Interviewer: How does a small protein hold on to a site that combines a strand edge, needing backbone hydrogen bonds, with a helix that mixes greasy and polar side chains? That is the problem muconolactone Delta-isomerase poses for this 69-residue minibinder.

The target is: MLFHVKMIVKLPVDMDPGKAFKLKADEKELAQGLMREGKWRRLWRIAGQYANYSVFDVASVQELHDTLMQLPLFPYMEIEVNPLCRHPSSIREDDSWSNLKKAGVRRPINPRHHNYKTRPEP

The starting binder is: DEGYRLLRRRFNEAVAAIERGADRAVAEINLPAAGELRRMQAIFTPAYDARGRPLHTIRYRPVPLRPPR

Designer: All structures and binding effects here are computed, not measured. The binder pairs its third strand with target Ile79 and Val81, lays its helix along the target helix bearing His65 and Asp66, and covers target loop residues Phe74 to Tyr76 with its other strands. Each design is compared with the parent, the best binder so far.

Interviewer: What does the replacement T57V do to the binder?

Designer: Thr57, on the third strand, only grazes target Val81, Asn82 and Pro83. Predicted affinity increases, and this becomes the parent. Valine makes the same marginal contacts, so they don't explain the gain.

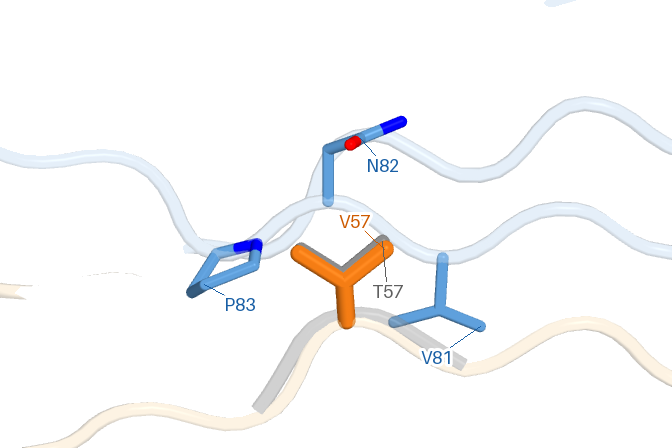
T57V near target Val81, Asn82 and Pro83, with the old side chain gray, the new one orange and target residues blue. Each close-up shows one of several predicted models, with close polar atoms joined by dashes; the text follows the consensus of the predictions, so the two can differ.

Interviewer: And D1S+F44V+I58V?

Designer: Asp1, at the terminus, and Phe44, on the second strand, have no lasting target contact; Ile58 touches target Val81 and pairs with its backbone. The calculation favors the set, which carries forward. Val58 keeps both interactions, binder Arg8 gains packing against target Asp66, and binder Ala34 loses packing against target Lys19. No single replacement can take the credit.

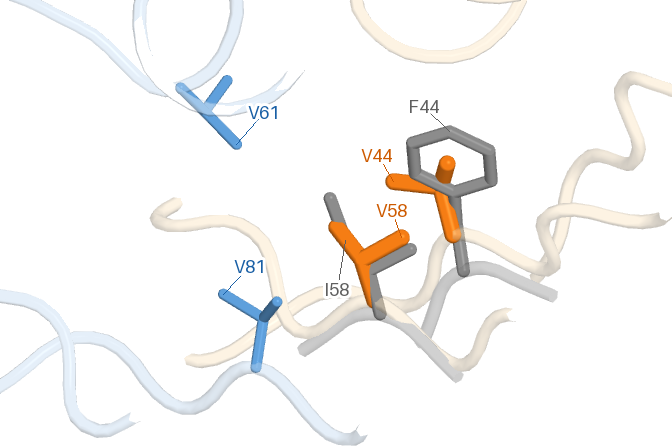
I58V and F44V, with target Val61 and Val81.

Interviewer: What about I29A+P54V+V58I, which restores isoleucine at 58?

Designer: Of these strand residues, only Val58 engages the target, at Val81. The modelled interaction gets stronger, making this the parent. Ile58 also reaches target Val61, and binder Arg8 meets target Met69. Extra nonpolar contact may help, but the opposite replacement also belongs to an improved design, so the cause is uncertain.

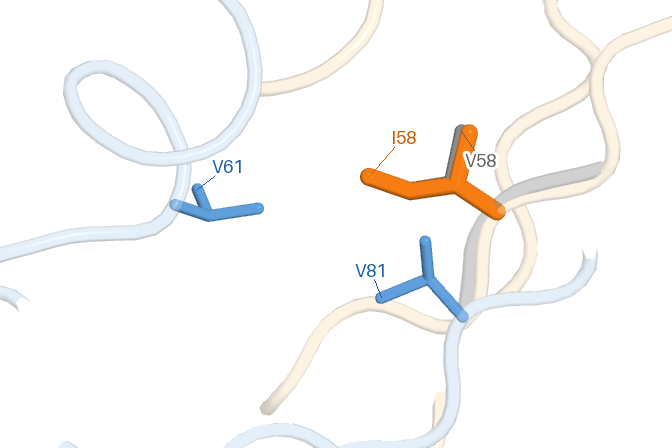
V58I beside target Val61 and Val81.

Interviewer: How does Y4R+M40I+H56F fare?

Designer: Helix residue Tyr4 rests on target Met69, second-strand Met40 on target Phe74 and Pro75, and third-strand His56 on target Val61. Predicted affinity is about unchanged, so the parent stays. Each newcomer keeps those partners, which may explain the tolerance. Arg4 adds a hydrogen bond to the backbone of target Met69, while binder Arg8 loses contact with that residue.

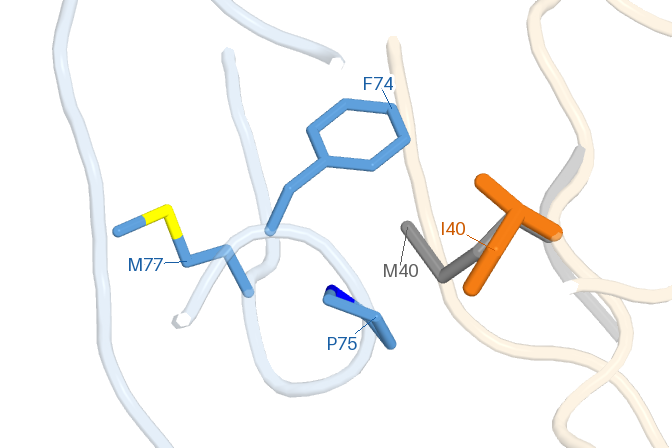
M40I with target Phe74, Pro75 and Met77.

Interviewer: What happens with R8N+N12H+Y60W?

Designer: Arg8 forms a salt bridge with target Asp66, and Asn12, also helical, skims target Gln62. Tyr60 lies against target His65, Leu68, Phe74 and Ile79, hydrogen-bonding to that histidine. Predicted affinity decreases. Asn8 touches only target Met69, and His12 stays peripheral. Trp60 keeps the packing and strand pairing and adds target Val81, but lacks the histidine bond. Either lost polar interaction could be responsible.

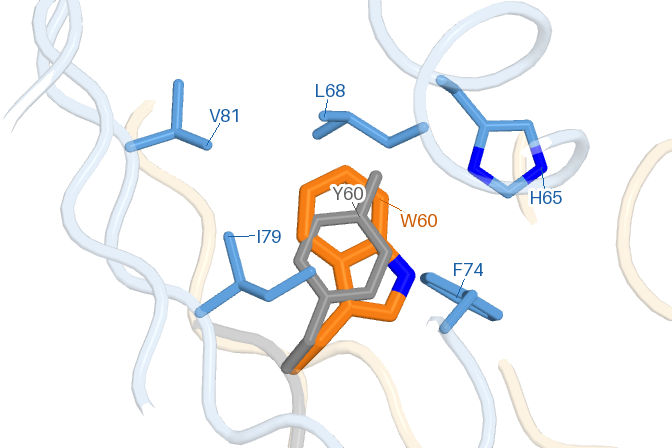
Y60W among target His65, Leu68, Phe74, Ile79 and Val81.

Interviewer: And M40I+V54L+H56F?

Designer: Met40 and His56 again start against the target's loop and Val61, while third-strand Val54 has no regular partner. The combination is predicted to be harmless, without displacing the parent. Ile40 and Phe56 preserve the contacts and Leu54 makes none, suggesting these nonpolar patches accept several shapes.

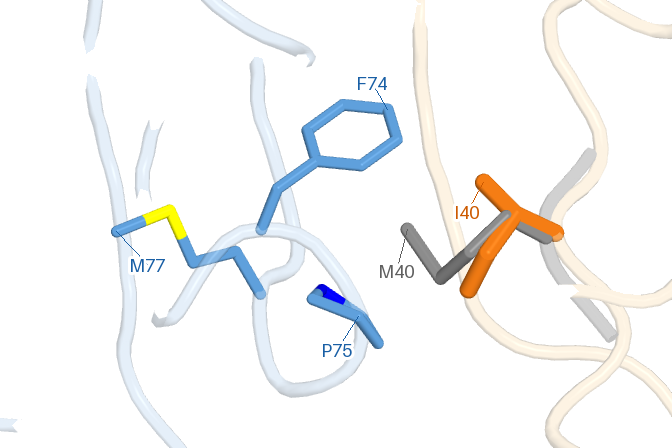
M40I beside target Phe74, Pro75 and Met77.

Interviewer: What does A47V do alone?

Designer: Ala47, on the second strand, hardly reaches target Pro83. The calculation has no real preference, and alanine stays. The larger valine does settle against the proline, but that contact apparently adds little.

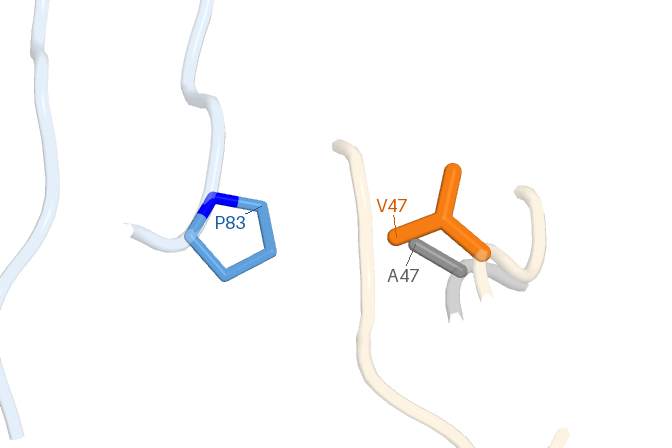
A47V next to target Pro83.

Interviewer: How about Y4R+E36D+L55Y?

Designer: Tyr4 touches target Met69, third-strand Leu55 covers target Pro83, and second-strand Glu36 has no steady partner. The modelled interaction stays about as strong, so nothing carries forward. Arg4 and Tyr55 keep the same neighbours, Asp36 remains unengaged, and binder Arg8 again leaves target Met69. An aromatic ring can plausibly cover proline as well as leucine does.

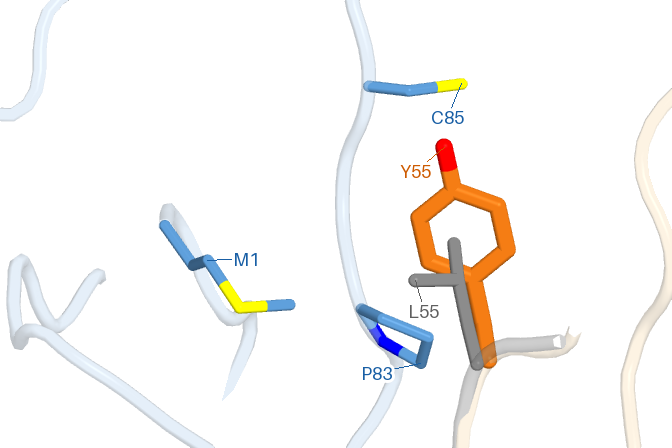
L55Y with target Met1, Pro83 and Cys85.

Interviewer: And E36L by itself?

Designer: Glu36 has no persistent target contact to lose. The replacement is predicted to be harmless, and the parent stands. Leucine finds no partner either, so the charge here seems unimportant.

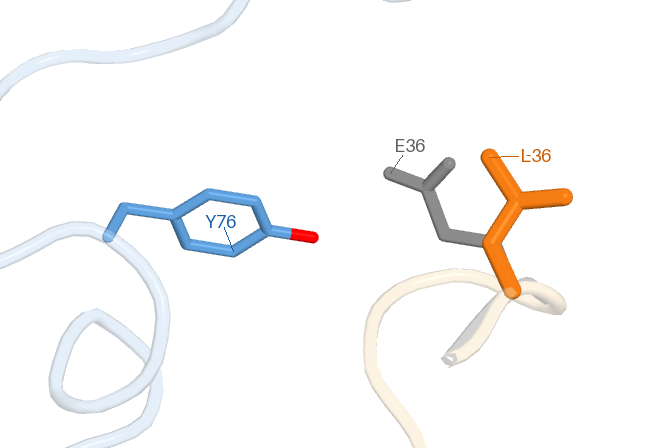
E36L, shown with target Tyr76.

Interviewer: What about L7R+R8H+E36L?

Designer: Besides Glu36, this changes helix residue Leu7, nestled against target His65, Met69 and Phe74, and Arg8, paired with target Asp66. Predicted affinity decreases sharply. Arg7 retains only target Met69, His8 offers a hydrogen bond in place of the salt bridge, and binder Tyr4 shifts from target Met69 to Asp66. Since E36L alone is neutral, the helix replacements are the likely cause: they put charge on a greasy patch and remove it opposite an acid.

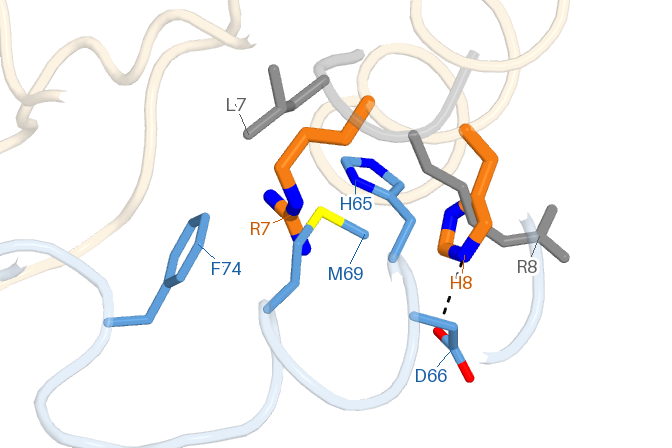
R8H and L7R facing target His65, Asp66, Met69 and Phe74.

Interviewer: What comes of M40F?

Designer: Met40 lies over target Phe74 and Pro75. Predicted affinity holds level, so methionine remains. Phe40 additionally reaches target Met77, and binder Tyr60 picks up target Val81, a reminder that more contacts need not mean stronger predicted binding.

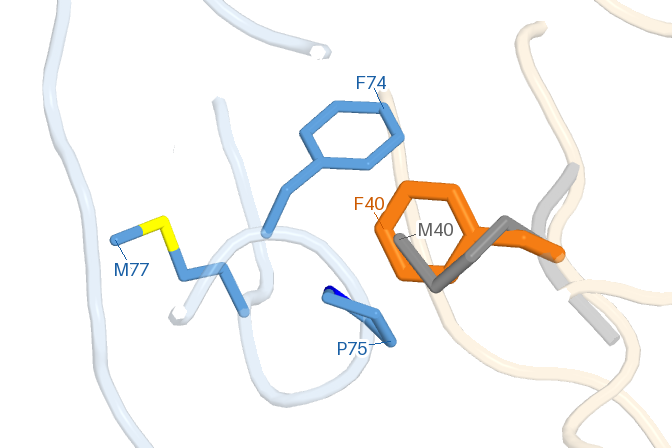
M40F against target Phe74, Pro75 and Met77.

Interviewer: And L31R+L55R+R59K?

Designer: First-strand Leu31 touches target Phe74, Leu55 touches target Pro83, and Arg59 brushes target Ile79. The calculation strongly disfavors this design. It yields no reliable binding arrangement, so new contacts are unknown. Putting charges in place of two leucines that face nonpolar surfaces is a plausible cause.

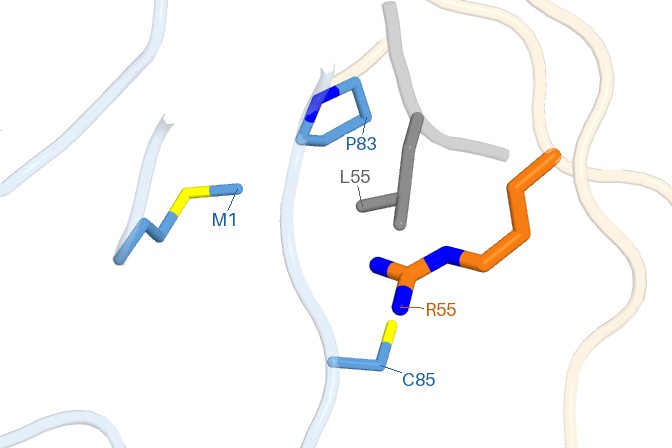
L55R overlaid on the parent's pose, with target Met1, Pro83 and Cys85.

Interviewer: How does L7F+V15I+V57T compare?

Designer: Leu7 meets target His65, Met69 and Phe74, helix residue Val15 meets target Val61, and Val57 skirts the target strand. Modelled binding is much the same, and the parent is kept. All three positions retain their contacts; binder Tyr60 gains target Val81 while binder Ile58 loses target Val61. Larger nonpolar groups seem acceptable on the helix. Threonine's return has no net cost here, so valine's advantage may be offset or depend on context.

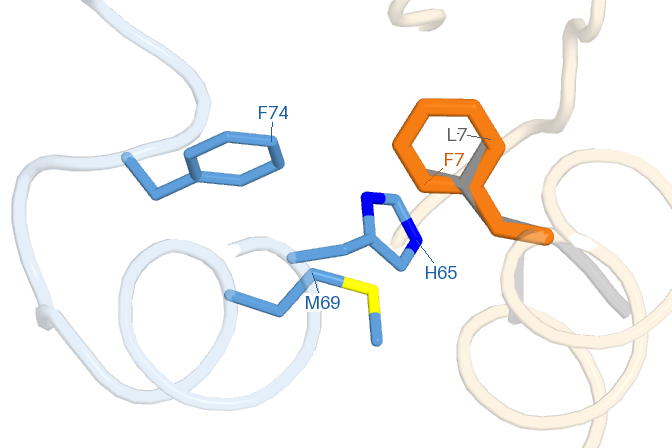
L7F with target His65, Met69 and Phe74.

Interviewer: What about A34Q+R38I+R61V?

Designer: Loop residue Ala34 hydrogen-bonds through its backbone to target Lys19. Second-strand Arg38 lies on target Pro75 and Tyr76, bonding to the proline's backbone, and Arg61 grazes target Met77 and Glu78. The set is predicted to be harmless but isn't retained. Both hydrogen bonds go, Gln34 touches target Leu23, Ile38 keeps the packing, and Val61 disengages. A new salt bridge from binder Arg59 to target Glu78 may compensate.

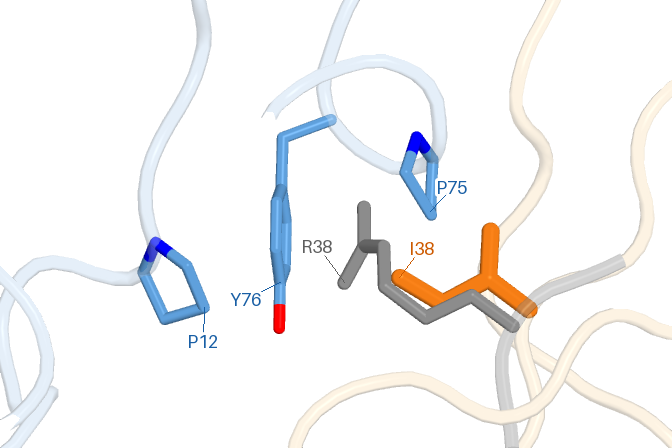
R38I near target Pro12, Pro75 and Tyr76.

Interviewer: And R8H+M40V+Y60F?

Designer: In the parent, Arg8 pairs with target Asp66, Met40 covers target Phe74 and Pro75, and Tyr60 bonds to target His65. The modelled interaction gets weaker. His8 makes just a hydrogen bond to the aspartate, and Val40 misses the proline. Phe60, lacking the hydroxyl, loses the histidine bond, and its contact with target Leu68 goes too. Any of these losses could contribute.

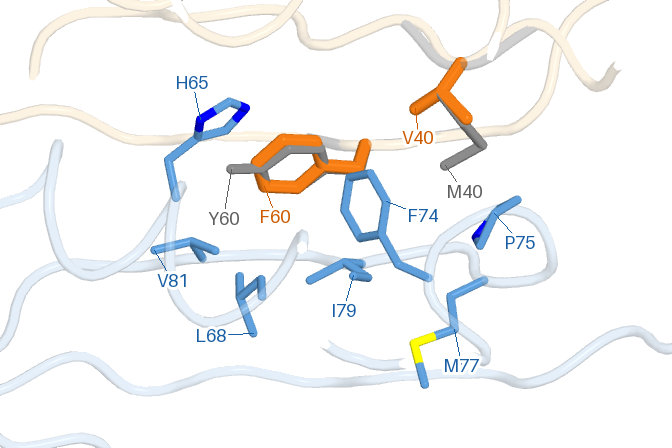
Y60F and M40V with target residues including His65, Leu68, Phe74 and Pro75.

Interviewer: What does A34L+R38I+L55H give?

Designer: Ala34 bonds to target Lys19, Arg38 holds target Pro75 and Tyr76, and Leu55 rests on target Pro83. This combination is predicted to be very harmful. The binder cannot be placed with confidence, so contacts offer no explanation. R38I is tolerated in other company, which casts suspicion on Leu34, the more polar His55, or the combination.

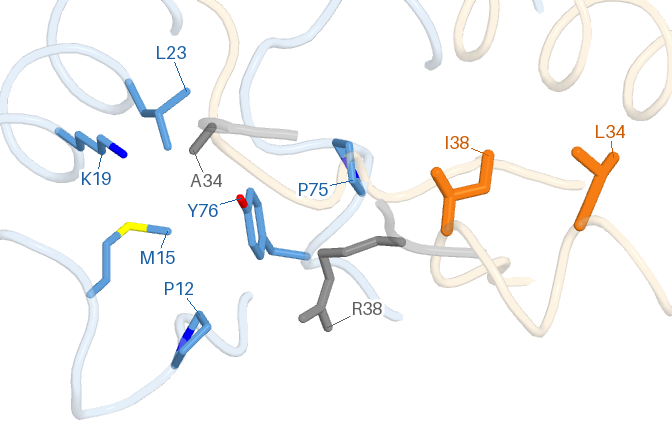
R38I and A34L superimposed on the parent's pose, near target Lys19, Leu23, Pro75 and Tyr76.

Interviewer: How about L7E+R8M+R53W?

Designer: Leu7 sits against target His65, Met69 and Phe74, Arg8 bridges to target Asp66, and third-strand Arg53 has no stable partner. Predicted affinity decreases greatly, and no dependable complex emerges. Glutamate probably suits that greasy patch poorly, and methionine cannot form a salt bridge, though their effects aren't separated.

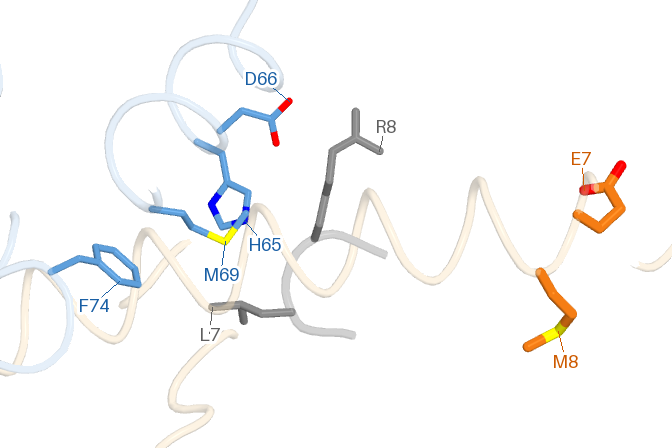
L7E and R8M placed on the parent's pose, with target His65, Asp66, Met69 and Phe74.

Interviewer: And F11N+N12K+V57W?

Designer: Helix residue Phe11 covers target Val61 and His65, while Asn12 lightly touches target Gln62 and Val57 the target strand. The design is heavily disfavored by the calculation, with its placement left uncertain. Exchanging the aromatic ring for a small amide may undo the packing between helices, although Lys12 or the bulky Trp57 could also matter.

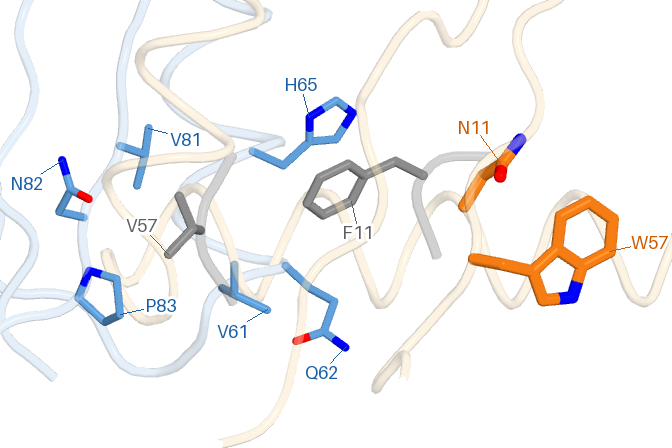
F11N and V57W mapped onto the parent's pose, with target Val61, Gln62, His65 and Val81 to Pro83.

Interviewer: Which design ranks highest overall?

Designer: The parent that results from I29A+P54V+V58I. It differs from the start by D1S+I29A+F44V+P54V+T57V, with much higher predicted affinity and a confidently modelled interface. None of those positions makes firm target contact, so their effect may be indirect, perhaps through the binder's fold.

Its sequence is: SEGYRLLRRRFNEAVAAIERGADRAVAEANLPAAGELRRMQAIVTPAYDARGRVLHVIRYRPVPLRPPR

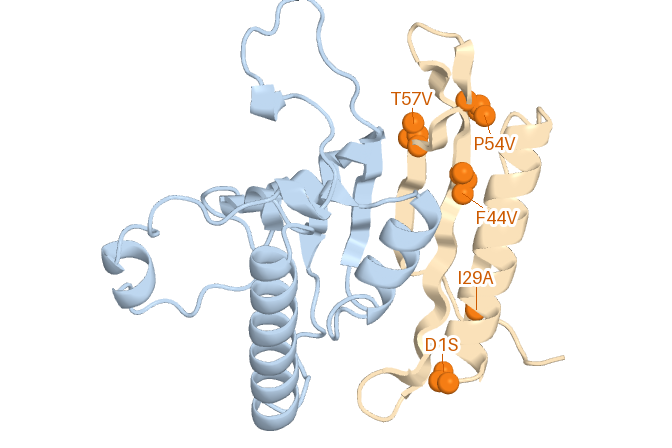
The final complex, with the target pale blue, the binder pale orange and side chains differing from the start as orange spheres.

Interviewer: So what does this target want from a binder?

Designer: The predictions favor a strand that pairs with target Val81 and Ile79 through binder positions 58 and 60, with a branched nonpolar residue at 58 and a tyrosine at 60 to hydrogen-bond to target His65. On the binder's helix, they favor leucine or phenylalanine at 7, arginine at 8 opposite target Asp66, and phenylalanine at 11 over target Val61 and His65. Target Phe74, Pro75 and Pro83 appear to want nonpolar cover: leucine at binder position 31, methionine, isoleucine or phenylalanine at 40, and leucine or tyrosine at 55.

Extra bulk at binder positions 40 or 47 brings no predicted gain. The calculation disfavors designs that put charge at 7, 31 or 55, or give up binder Arg8, Phe11 or Tyr60, although each of those warnings rests on replacements made in combination.